The starting design is a helical, 80-residue minibinder against an antitermination protein from Aeromonas. The structures and binding outcomes described here come from a prediction model, and none has been measured.

Target sequence: MAQCSKLAPKYVGAIKDRGQGMALKAIAALAVQYYCRTVDTPGAACHPQFCHGRGVIRDLELSRLHGKAVDKVCPRCNGTGLRPIPGTQVRRAIEPLLGSLNRGEWERQWYPFYQAVLAWCHVQESEVAAFYRLVTQD

Starting design: GALKKLEKFLEALKNGGSRKEIFEAFKEFVKAAAEELDKKDRKEFIKLFKEMIKFARKKDEKNFKKTFLELILFVKFKIQ

The binder's fourth helix lies across the target's helices, with Leu69 reaching target Val32, Tyr35, Trp120, Cys121, Gln124 and Val128. Binder Phe9, Leu13, Ile22, Phe23, Phe26, Met52, Phe64 and Phe68, drawn from all four helices, gather around target Phe131. Polar links include hydrogen bonds from binder Lys62 to target Thr41 and from the backbone of binder Lys59 to target Tyr132. This is the first template, meaning the best design so far, on which each new design is built and against which it is judged.

Under the Asp41Asn mutation, interaction with the target is predicted to be essentially unaffected. Binder position 41, in the third helix, makes no lasting contact with the target as either residue, so the lost charge probably has no partner to miss. The template stays.

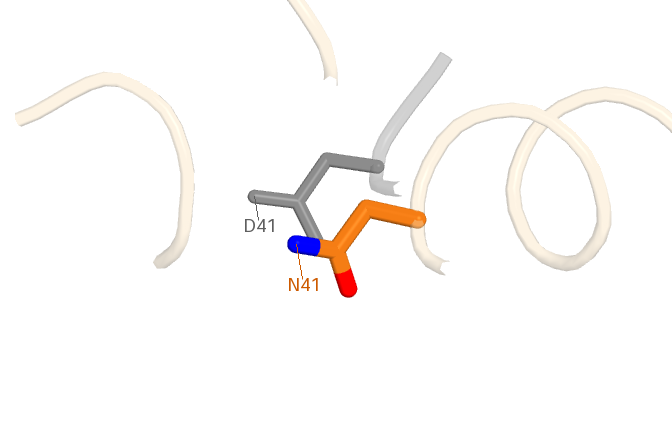
Asp41Asn, with the old side chain gray and the new one orange; target residues, blue in these close-ups, are too distant to be drawn here. Here and below, any dashes link polar atoms that lie close in one sampled model; some don't hold up in repeat predictions, and the text doesn't count them.

Phe64Met is expected to weaken the complex greatly, and is set aside. Methionine still meets target Phe131 and Tyr132 from the fourth helix, but binder Ile22 and Phe23 lose touch with target Phe131. A flexible chain may be a poor substitute for a flat ring between these aromatic residues, although the contacts alone do not account for so large a drop.

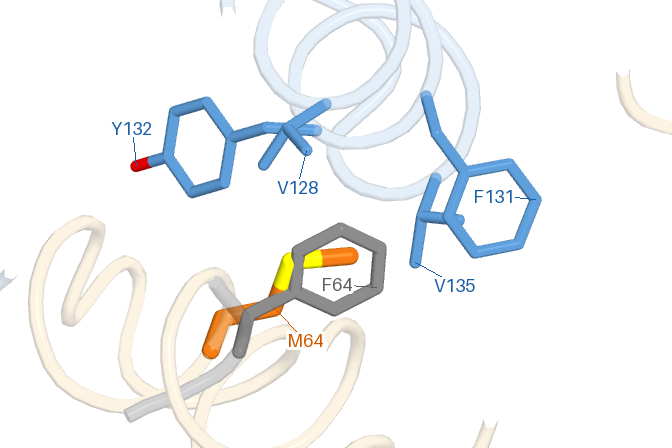
Phe64Met beside target Val128, Phe131, Tyr132 and Val135.

In this binder, Phe64Val + Lys65Trp sharply reduces predicted binding, and the design cannot be placed reliably on the target. Valine shortens the side chain facing target Phe131 and Tyr132, while tryptophan puts a bulky ring where lysine lies along target Tyr35, Cys36 and Val128. A gap, crowding or both could be responsible, and neither mutation is kept.

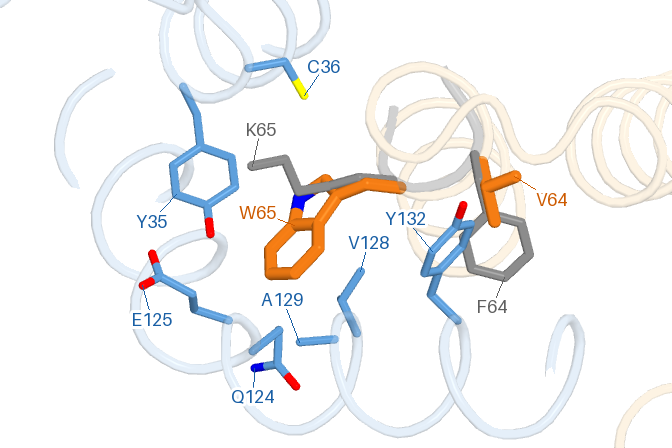
Phe64Val + Lys65Trp, overlaid on the template's pose, near target Tyr35, Cys36, Val128 and Tyr132.

Ala56Gly in the binder is expected to leave affinity about intact. This third-helix position only grazes target Val135 and Thr136, before and after, so its methyl group seems to add little. The template retains alanine.

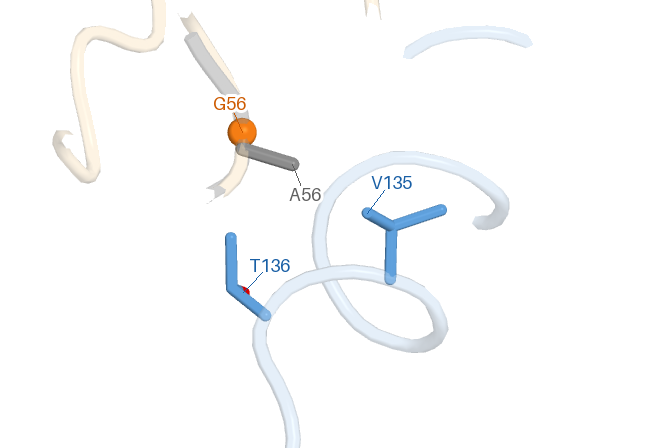
Ala56Gly next to target Val135 and Thr136.

Introducing Phe9Lys + Leu69Arg lowers predicted affinity steeply and leaves the binder's placement uncertain. In the template, Phe9 rests against target Phe131, and Leu69 sits among target side chains that include Val32, Trp120 and Val128. Both mutations bring positive charge into largely nonpolar surroundings, where shedding water is probably costly. Their effects cannot be separated, and both are dropped.

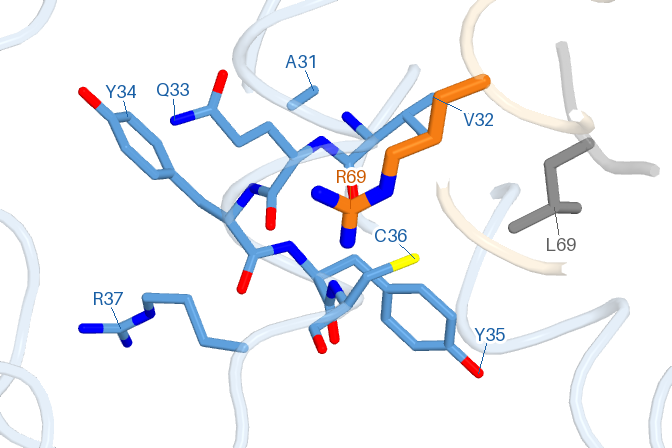
Leu69Arg, overlaid on the template's pose, near target Val32, Tyr35 and Cys36.

With Met52Arg + Asp60Val, interaction with the target is predicted to be strongly disfavoured, and no dependable binding pose emerges. Binder Met52 belongs to the cluster around target Phe131, whereas Asp60, in a loop, only brushes target Tyr132. A charge in that cluster is a plausible cause, but valine could also disturb the loop. The template is unchanged.

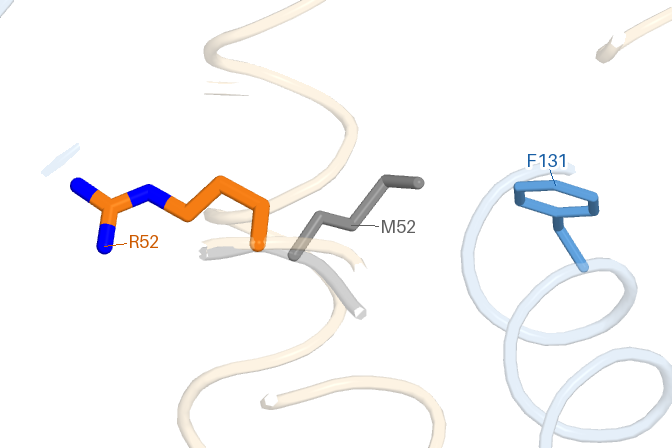
Met52Arg, overlaid on the template's pose, beside target Phe131.

Asp60Ser is expected to leave the complex much as it is. Serine skims target Tyr132 just as aspartate does, which suggests that this binder loop does not need a negative charge here. The mutation is not carried forward.

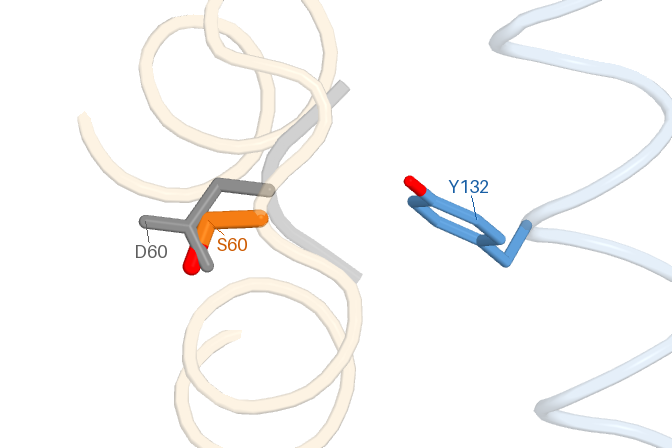
Asp60Ser beside target Tyr132.

In this binder, Glu70Met boosts predicted binding. The fourth-helix glutamate hardly reaches target Val32, whereas methionine settles against both Val32 and Ala29. Nearby, binder Lys62 gains contact with target Cys36, and binder Lys66 moves from target Cys36 to Val32. An uncharged, greasy side chain probably covers this nonpolar patch better than a carboxylate can. This design becomes the template.

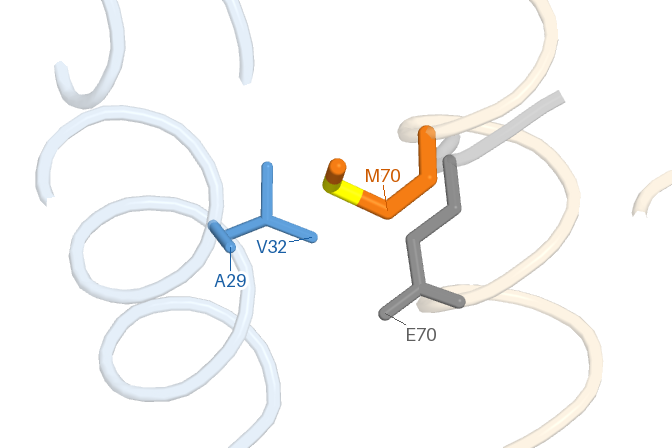
Glu70Met against target Ala29 and Val32.

Phe26Ser in the binder is expected to leave affinity roughly where it is. The second-helix ring touches target Phe131, and serine does not. Binder Ile22 and Phe23 also lose that residue, and Phe23 loses target Val135, while binder Lys59 gains target Thr136. The contacts do not explain this tolerance, but it suggests that parts of the cluster are dispensable. The template keeps Phe26.

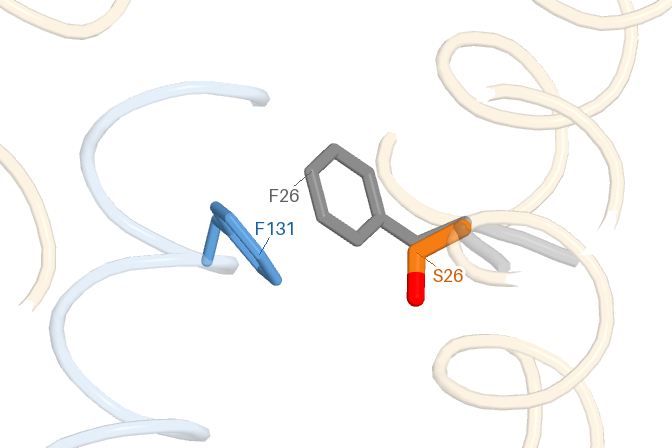
Phe26Ser near target Phe131.

Introducing Leu13Ile keeps predicted affinity about level. From the first helix, isoleucine holds on to target Glu127 and Phe131 but gives up Ala130, and binder Met52 slips away from target Phe131. A nonpolar side chain of the same size appears to serve despite its different branching. Leucine stays in the template.

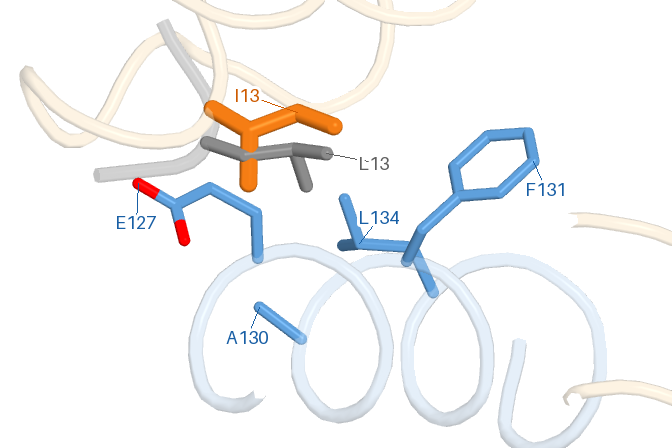
Leu13Ile among target Glu127, Ala130, Phe131 and Leu134.

Under the Leu69Met mutation, interaction with the target is predicted to be heavily disfavoured. Methionine retains leucine's target neighbours except Gln124, while binder Met52 loses target Phe131 and binder Lys62 loses target Cys36. These modest changes do not fully explain the penalty. The site may require leucine's compact, branched shape as well as its hydrophobicity, and the mutation is discarded.

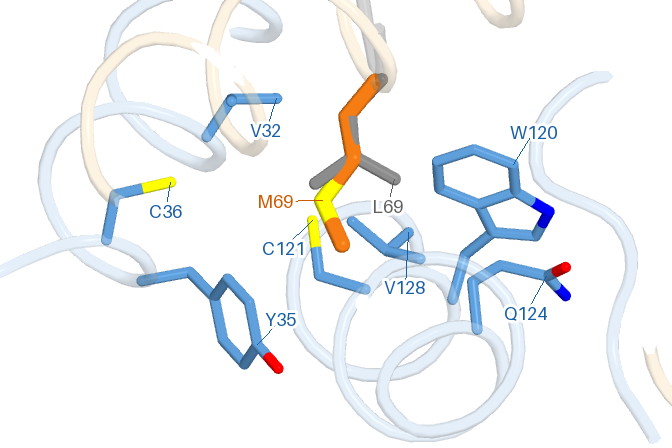
Leu69Met among target Val32, Tyr35, Trp120, Cys121, Gln124 and Val128.

Ala56Leu + Phe68Pro is expected to weaken the complex severely, with no trustworthy placement on the target. Proline removes the binder ring that lies against target Val128 and Phe131 and, lacking a backbone NH, could distort the fourth helix. Leucine adds bulk near target Val135 and Thr136. Proline is the likelier cause on chemical grounds, but it is not tested alone. Neither is kept.

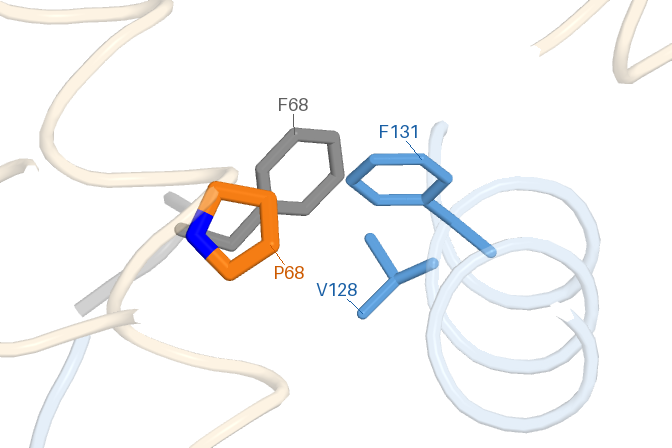
Phe68Pro, overlaid on the template's pose, by target Val128 and Phe131.

In this binder, Glu61Asp + Phe64Asp greatly reduces predicted binding, and the pose cannot be established. In the current template, Glu61 lies against target Tyr132, and Phe64 meets target Phe131, Tyr132 and Val135. Replacing that ring with a short carboxylate probably leaves a hollow and puts charge on a nonpolar surface, though the shortening at position 61 may contribute too. The template stands.

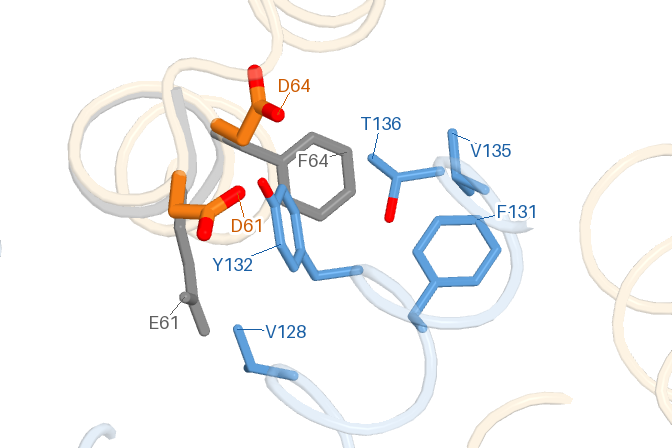
Glu61Asp + Phe64Asp, overlaid on the template's pose, near target Phe131, Tyr132 and Val135.

Leu13Gly in the binder is expected to lower affinity. Glycine gives up leucine's contacts with target Glu127, Ala130 and Phe131, and the binder shifts. Its Lys54 forms a salt bridge with target Asp40 and its Phe55 reaches target Thr38 and Asp40, but its Met52 leaves target Phe131 and its Lys62 loses target Cys36 and the hydrogen bond to Thr41. Since isoleucine is tolerated, nonpolar bulk at position 13 seems to help hold the binder in place. Glycine is not adopted.

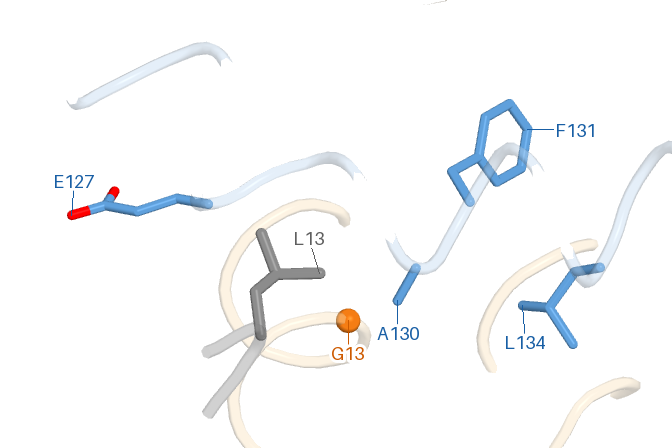
Leu13Gly near target Glu127, Ala130, Phe131 and Leu134.

Introducing Glu61Asp + Phe64Val lowers predicted affinity drastically, again without a reliable pose. Both binder side chains facing target Tyr132 become shorter, and although valine is nonpolar, it probably cannot cover target Phe131 and Val135 as the ring does. Neither mutation is isolated, but every design that replaces Phe64 fares much worse. The template remains as it is.

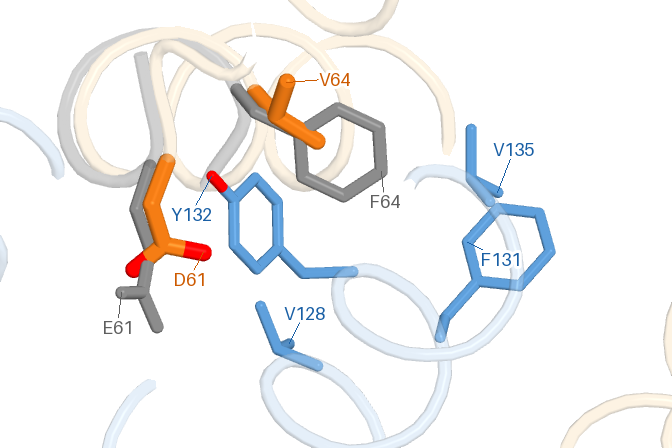
Glu61Asp + Phe64Val, overlaid on the template's pose, near target Val128, Phe131, Tyr132 and Val135.

With Glu61Tyr + Ile72Met, interaction with the target is predicted to be favoured. Tyrosine keeps glutamate's contact with target Tyr132 and extends to Val128 and Ala129, while methionine meets target Trp120 as isoleucine does. Binder Leu73 gains target Val117, though binder Lys62, Phe64 and Lys66 lose target Cys36, Val135 and Val32, respectively. The ring's wider coverage of nonpolar surface may explain the gain, but the credit belongs to the pair, and both are carried forward.

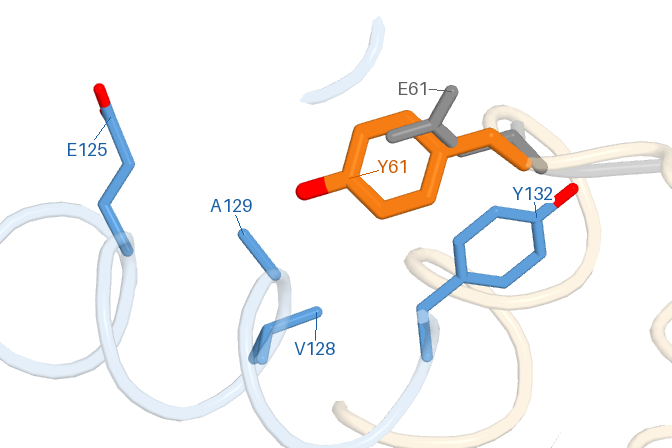
Glu61Tyr beside target Glu125, Val128, Ala129 and Tyr132.

The best design overall combines Glu61Tyr + Glu70Met + Ile72Met, all in the fourth helix. Its interface is modelled with confidence, and it is predicted to bind far better than the starting design.

Final design: GALKKLEKFLEALKNGGSRKEIFEAFKEFVKAAAEELDKKDRKEFIKLFKEMIKFARKKDYKNFKKTFLMLMLFVKFKIQ

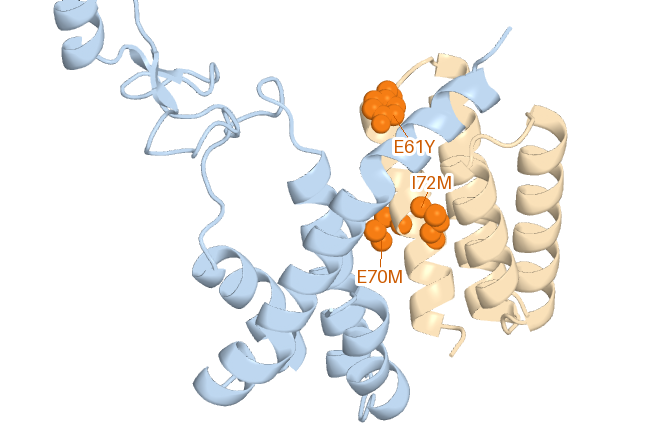
The final complex, with the target pale blue, the binder pale orange and the side chains that differ from the start as orange spheres.

The predictions favour a binder whose fourth helix presents closely fitted nonpolar side chains. Binder position 64 does best as phenylalanine against target Phe131 and Tyr132, and position 69 as leucine among target Val32, Tyr35, Trp120 and Val128; even methionine is costly at either. Position 13 needs a side chain like leucine or isoleucine by target Glu127 and Phe131. The gains come from covering more nonpolar surface, it seems: methionine at binder position 70 over target Ala29 and Val32, and tyrosine at 61 over target Val128, Ala129 and Tyr132, paired with methionine at 72 by target Trp120.

Binder Phe9, Met52, Lys65 and Phe68 are prudent to retain, although they change only in paired mutations. Positions 26, 41, 56 and 60 each accept a small or polar replacement with little predicted effect. The predictions argue against glycine at 13 and smaller residues at 64 and, less directly, against charges in the nonpolar centre of the interface and proline in the fourth helix.